Mutating a minibinder against MntR

Target, the transcriptional regulator MntR from a Spirochaetota bacterium: MTQSVEDYLEAVYLLSGESEDVRVTDLSARLSVKKPSVVHALKTLTQKNFVKREHYGTVRLTTEGYAAARKIFRRHTVIKQFLISALGESEENAEKDACALEHILSNEALVKIARFGKRRTNDTR

Starting binder, 67 residues: PLSAEEIRELILEYWENGGEAELFRDSNGQLYVVVDRFDENGDMVKEFVPIYDEETLEVARELVAQQ

A model of the two together, with the target as the first chain:
Amino acid sequence: MTQSVEDYLEAVYLLSGESEDVRVTDLSARLSVKKPSVVHALKTLTQKNFVKREHYGTVRLTTEGYAAARKIFRRHTVIKQFLISALGESEENAEKDACALEHILSNEALVKIARFGKRRTNDTR
Amino acid sequence: PLSAEEIRELILEYWENGGEAELFRDSNGQLYVVVDRFDENGDMVKEFVPIYDEETLEVARELVAQQ
């Protein structure tokens, strides 16, 4: 899946967590792109069975689209959470570093980072 | 379908392995609790567990909120 298609899919995922209804206008605003570009991307996502276009222009994730978007999102947030909670980085720097590190880190490091965050968060239990 | 206790066990098992849980309503309107984690190879393992009743929903909501 290409980077630009991934960006649109992730945007649908993030907006779906914020609102019941995700529309072309919401995606246009979130990604700072024009509506025709959004419509084109949504056709690609529909063809891949990642989204379903509903009446009144709403966009909803399929289980396949959710799984794909969630994988992208979780790799990023696992790293970012570690940088903030374990290392005390600012939000701004953690975001920048997570974006860079997610392309470099070995799978071993990612797994250990994910498990470290959960143990620290749930330590009192 | 899983019982409320089975959902609790599943979420806790995923948490122990660095995982997370989230409520998700799909394009057909079906509600799930979704658990995911990275396995030892860095691949994402996930399960979609359908929610049909208020007891299981309440357990899932409670645990997700604790994350």

The site was mostly helical. Target Y13, T63, Y66 and A67 offered aromatic and small side chains, beside a basic stretch of R70, K71, R74 and R75. Target K52, R60 and L61 lay on strands, and N107, L110, R115 and K118 in a helical region near the C-terminus. The binder met this surface mainly with three strands and their loops.

Every structure and every gain, loss or tie described here was computed, not measured. Each round mutated the best design so far, called the reference, and was compared with it.

1. The M44L variant of the binder gained predicted affinity. On the third strand, M44 had packed against target K71 and R74. Leucine kept both and added target R70, although binder S27 lost touch with target R60. A branched, less flexible side chain probably fitted well against the aliphatic stems of these basic residues. M44L was carried forward.

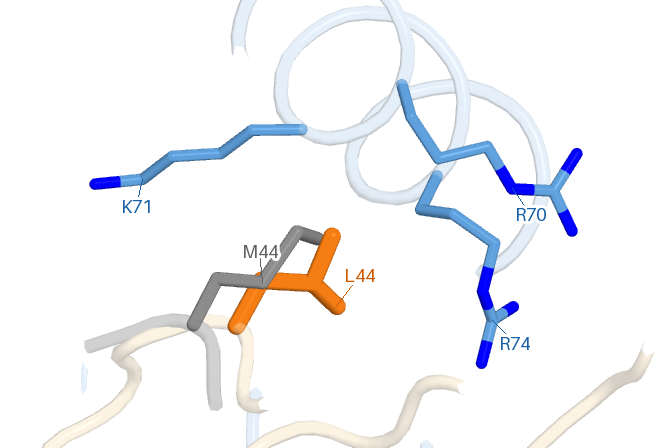
M44L with target R70, K71 and R74, showing the old side chain in gray, the new one in orange and target residues in blue. The close-ups each come from a single predicted structure, whose polar contacts are dashed; the text follows the consensus of the predictions, so the two can differ.

2. The model said N17L greatly weakened the interface with the target. N17, in the binder's first helix, had made no consistent contact, yet the leucine variant could not be placed on the target with confidence. The contacts did not explain this, and the mutation was dropped.

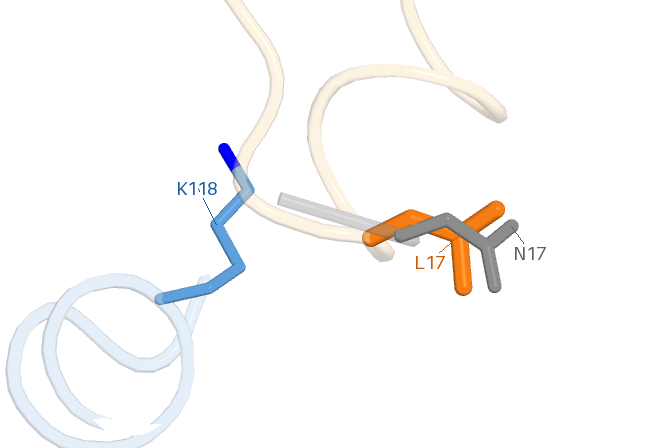
N17L overlaid on the reference pose, with target K118.

3. Logged E22Q. Predicted affinity for the target: much worse. On the first strand, E22 had hydrogen-bonded to target Y13 and Y66, formed a salt bridge with target R70 and packed against all three. Glutamine only grazed Y66 and R70. Since the two side chains are nearly the same size, the carboxylate itself appeared to hold this network together. E22 stayed.

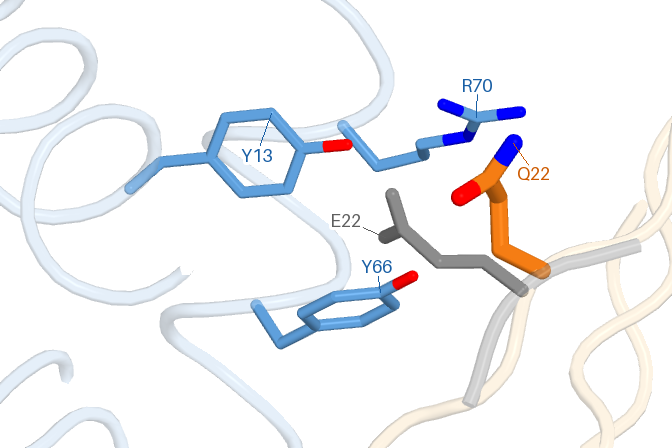
E22Q with target Y13, Y66 and R70.

4. With W15Y, E20Y and D36E on the binder, predicted affinity decreased relative to the reference. Position 15, in the first helix, lost a faint contact with target K118. On the first strand, Y20 merely packed against target R70, where E20 had bridged to both R70 and R74. On the second, E36 kept the bridges of D36 to those arginines but not its packing on R74.

The pose shifted: binder N28 gained a hydrogen bond to target K52, while the G18 backbone bond to target R74, the E22 bridge to target R70 and the F38 contact with target R75 disappeared. Disturbed pairing with the arginines was a plausible cause, though no one mutation could be blamed. None was kept.

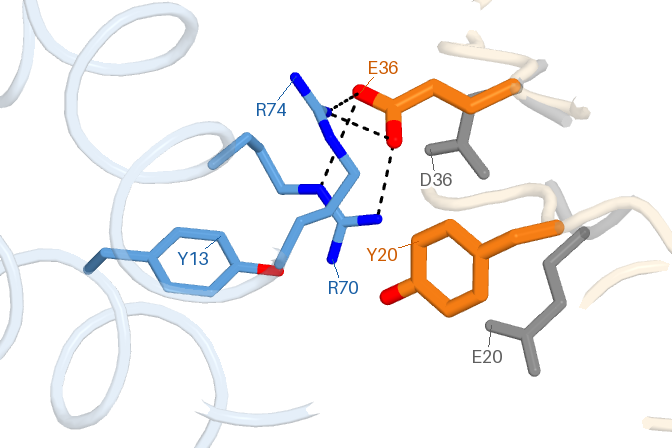
E20Y and D36E with target Y13, R70 and R74, the old binder overlaid on the new pose.

5. The G19Q, E22L, S27H variant lost much of its predicted affinity and had no reliable pose. Loop residue G19 had lain lightly against target R74 and K118, and S27, in another loop, had made a backbone-to-backbone hydrogen bond with target L61. Leucine at 22 removed the carboxylate implicated in round 3, which might have been enough, but the effects were not separated. All three were discarded.

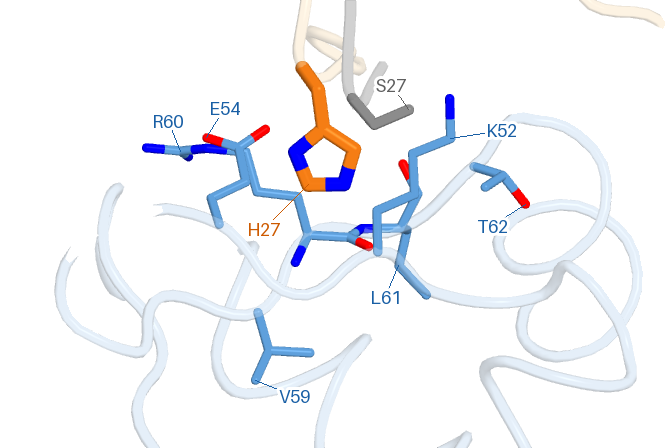
S27H overlaid on the reference pose, with target K52, E54, R60, L61 and T62.

6. The model said R37I, F38Y and Q66E together severely weakened the interface, leaving no credible placement. On the second strand, R37 had only brushed target R74, whereas F38 had packed against target R74, R75, V78 and L110. Binder Q66, in the second helix, had no regular contact. A tyrosine hydroxyl may have suited the partly hydrophobic patch poorly, but it was not tested alone. The reference stood.

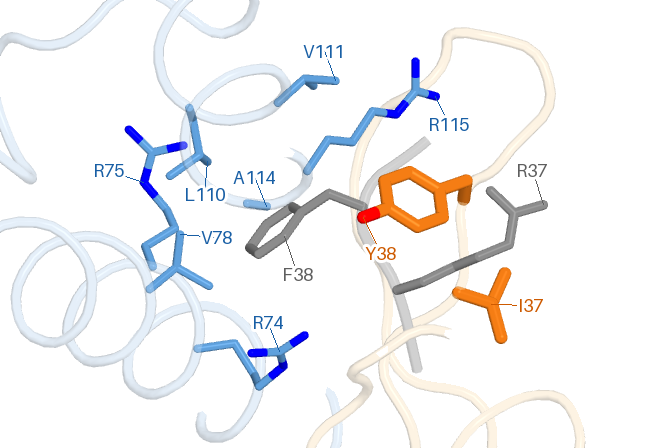
R37I and F38Y overlaid on the reference pose, with target R74, R75, V78, L110 and R115.

7. Logged E20K, D36E and N41S. Predicted affinity for the target: sharply worsened, with no dependable pose. Binder E20 and D36 had each paired with target R70 and R74, and loop residue N41 had made a backbone hydrogen bond with target N107. Lysine at 20 would bring a positive charge up to two arginines, so repulsion was a likely contributor. The set was dropped.

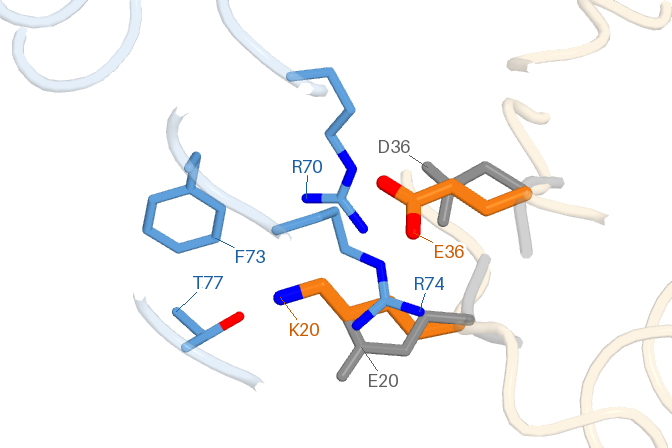
E20K and D36E overlaid on the reference pose, with target R70, F73, R74 and T77.

8. With E20L, E22Q and S27T, predicted affinity fell far below the reference. No convincing complex emerged. Two acids facing target R70 had been neutralized at once, and the loop residue bonded to target L61 had become β-branched. E22Q had already been very costly alone, so little could be inferred about the other two. Nothing was carried forward.

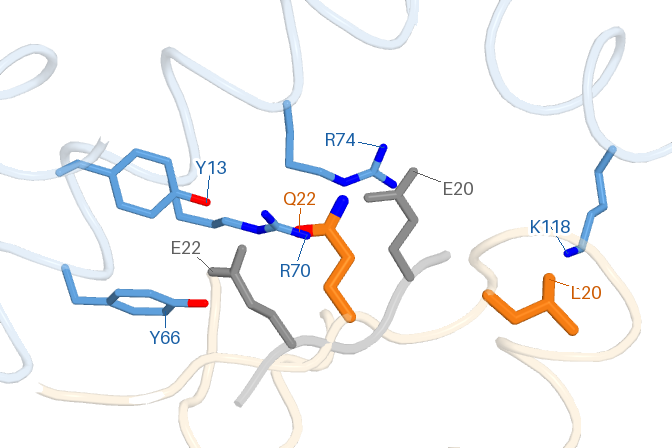
E20L and E22Q overlaid on the reference pose, with target Y13, Y66, R70 and R74.

9. The G19T variant suffered a large loss of predicted affinity, and its position on the target became uncertain. G19 itself had hardly touched target R74 and K118, but it sat between binder G18 and E20, which both engaged R74. Glycine allows backbone angles that other residues resist, and this loop may have needed them, a reading that also fitted the G19Q variant of round 5. G19 stayed.

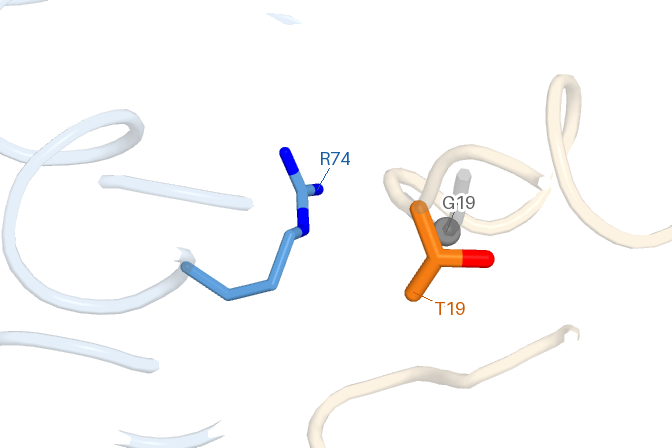
G19T with target R74.

10. The model said D36E, L44Q and F48S greatly weakened the interface, and it found no trustworthy pose. On the third strand, L44 had packed against target R70, K71 and R74, and F48 against target T63 and Y66. Making both polar probably cost hydrophobic burial, while the acid facing the target arginines was also lengthened. The shares could not be assigned, and all three were rejected.

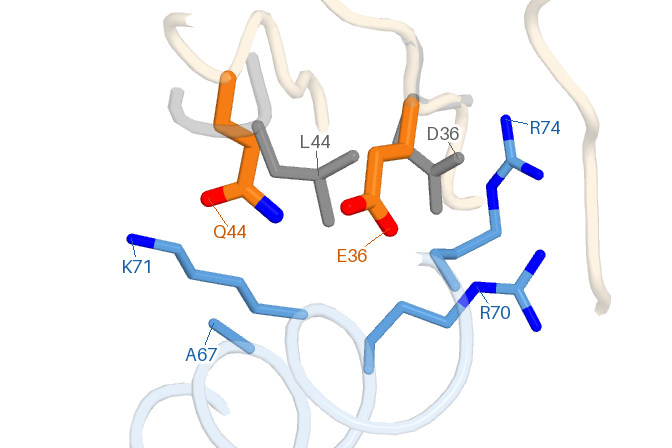
D36E and L44Q overlaid on the reference pose, with target A67, R70, K71 and R74.

11. Logged N17L, N28D and K46M. Predicted affinity for the target: greatly improved. L17 made a backbone hydrogen bond with target R115, where asparagine had made no steady contact. In a loop, D28 turned a glancing contact with target K52 into a salt bridge. On the third strand, K46 had packed only on target A67, and methionine also reached target R70 and K71. Binder F38 lost its contact with target R75.

Adding an acid and replacing a lysine with a hydrophobic chain both plausibly suited this basic surface, though neither was tested alone. Why L17 was tolerated here, unlike in round 2, was unclear. The triple variant became the reference.

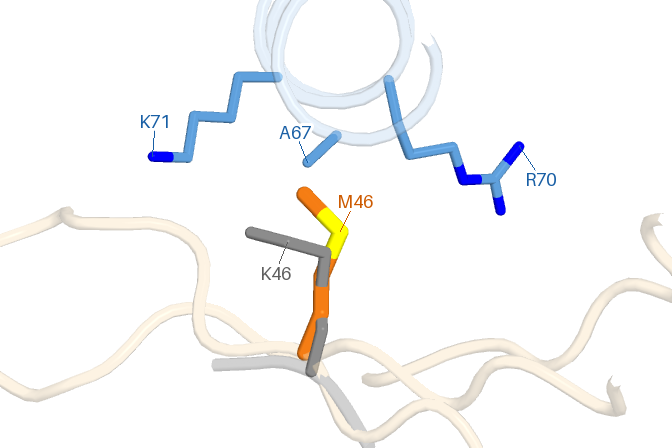
K46M with target A67, R70 and K71.

12. With W15Q on the binder, predicted affinity roughly matched the reference. The tryptophan in the first helix had only skimmed target K118, and glutamine made a backbone hydrogen bond with it. Such a bond at the rim, competing with water, was probably worth little. W15 was retained.

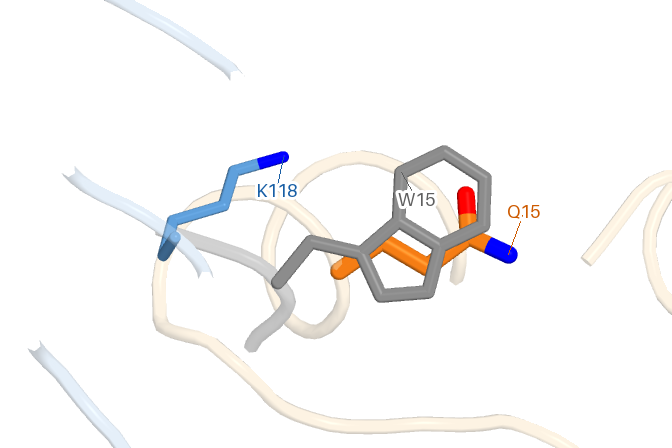
W15Q with target K118.

13. The D36E variant lost predicted affinity. D36 had bridged to target R70 and R74 and packed on R74, whereas glutamate bridged only to R70. Binder E22 also lost its bridge to R70 and its packing on target Y13, and a new contact between binder F24 and target T62 did not compensate. With the charge unchanged, the extra methylene seemed to upset the arrangement of acids around the arginines, consistent with the loss of the same E22 bridge in round 4. D36 stayed.

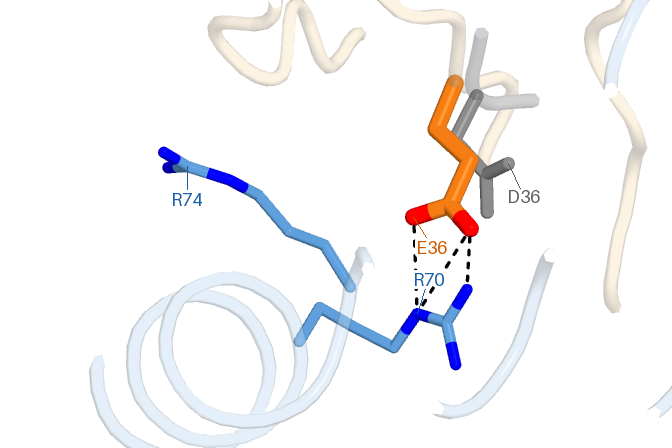
D36E with target R70 and R74.

14. The model said D26N left the interface about as strong as before. On the first strand, D26 had packed against target T63, and asparagine hydrogen-bonded to it instead. Binder F48 picked up target A67, while binder Y32 lost target T63. With no salt bridge to give up, this charge appeared dispensable. The reference was unchanged.

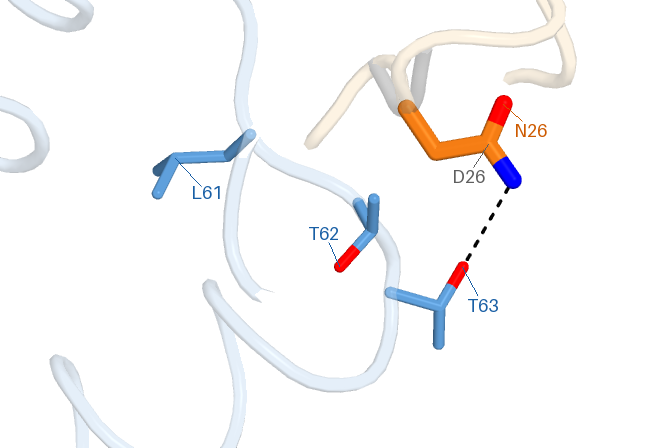
D26N with target L61, T62 and T63.

15. Logged L17N, a return to the starting residue. Predicted affinity for the target: essentially maintained. The backbone hydrogen bond to target R115 vanished at no evident cost. This suggested that the gain in round 11 had come from N28D, K46M or both. L17 remained in the reference.

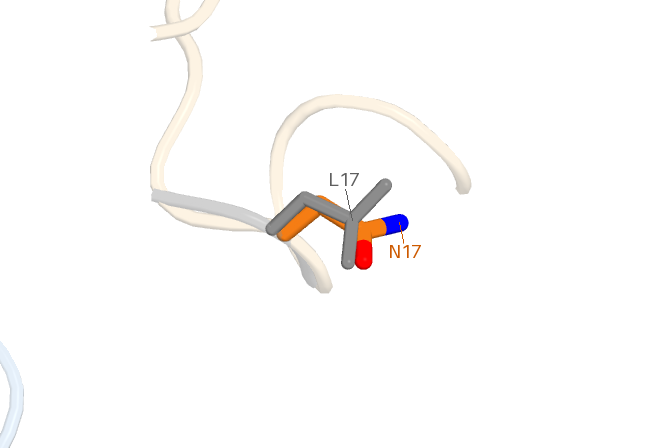
L17N, with the old binder overlaid on the new pose and no target residue near enough to draw.

16. With W15Y alone, predicted affinity stayed about level with the reference. Tyrosine lost the faint contact with target K118, while binder F38 and F48 added packing on target A114 and A67, respectively. As in round 12, position 15 seemed peripheral, which pointed to E20Y and D36E as the likelier sources of the loss in round 4. W15Y was not adopted.

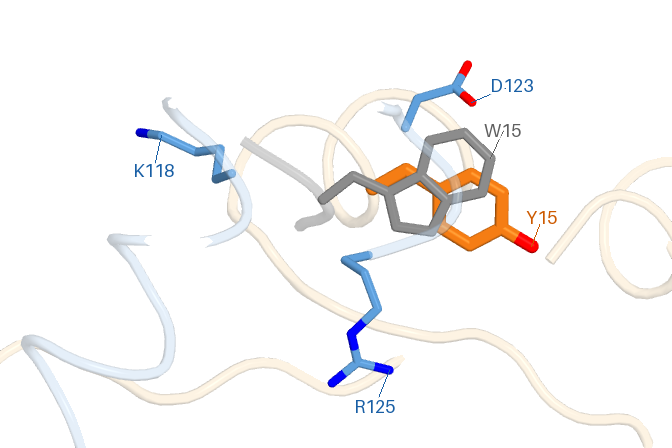
W15Y with target K118, D123 and R125.

The best design was the round 11 variant, carrying N17L, N28D, M44L and K46M. It had a confidently modelled interface and far better predicted affinity than the starting binder.

Final binder: PLSAEEIRELILEYWELGGEAELFRDSDGQLYVVVDRFDENGDLVMEFVPIYDEETLEVARELVAQQ

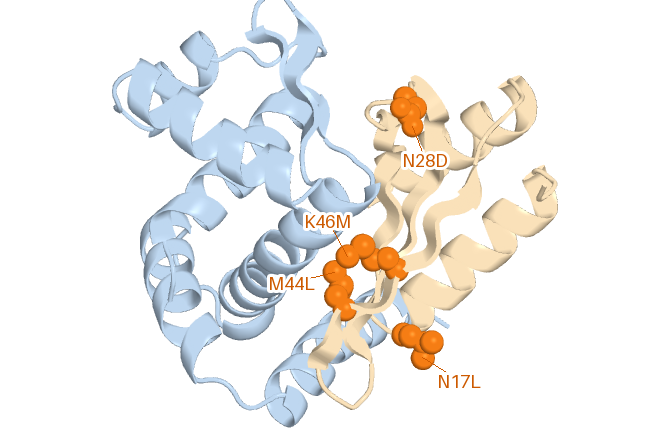
The final complex, with the target in pale blue, the binder in pale orange and side chains that differ from the start as orange spheres.

Overall, the predictions favored a binder that met the basic face of MntR with precisely placed acids and hydrophobic packing. Binder position 22 called for glutamate against target Y13, Y66 and R70, and position 36 for the shorter aspartate against target R70 and R74. E20 shared those arginines, though it was only replaced in combinations. Leucine was favored at 44, against the stems of target R70, K71 and R74. Methionine at 46, beside it, and aspartate at 28, facing target K52, were supported jointly.

The best model also kept binder F24 and F48 on target T63 and Y66, F38 on target V78 and L110, and the S27 backbone paired with target L61. Binder positions 15 and 26 tolerated the changes tried, while the effect at 17 depended on the surrounding sequence. The predictions argued against neutralizing E22, lengthening D36 or replacing G19 and, less directly, against placing positive charge near the target arginines or making the hydrophobic contacts polar.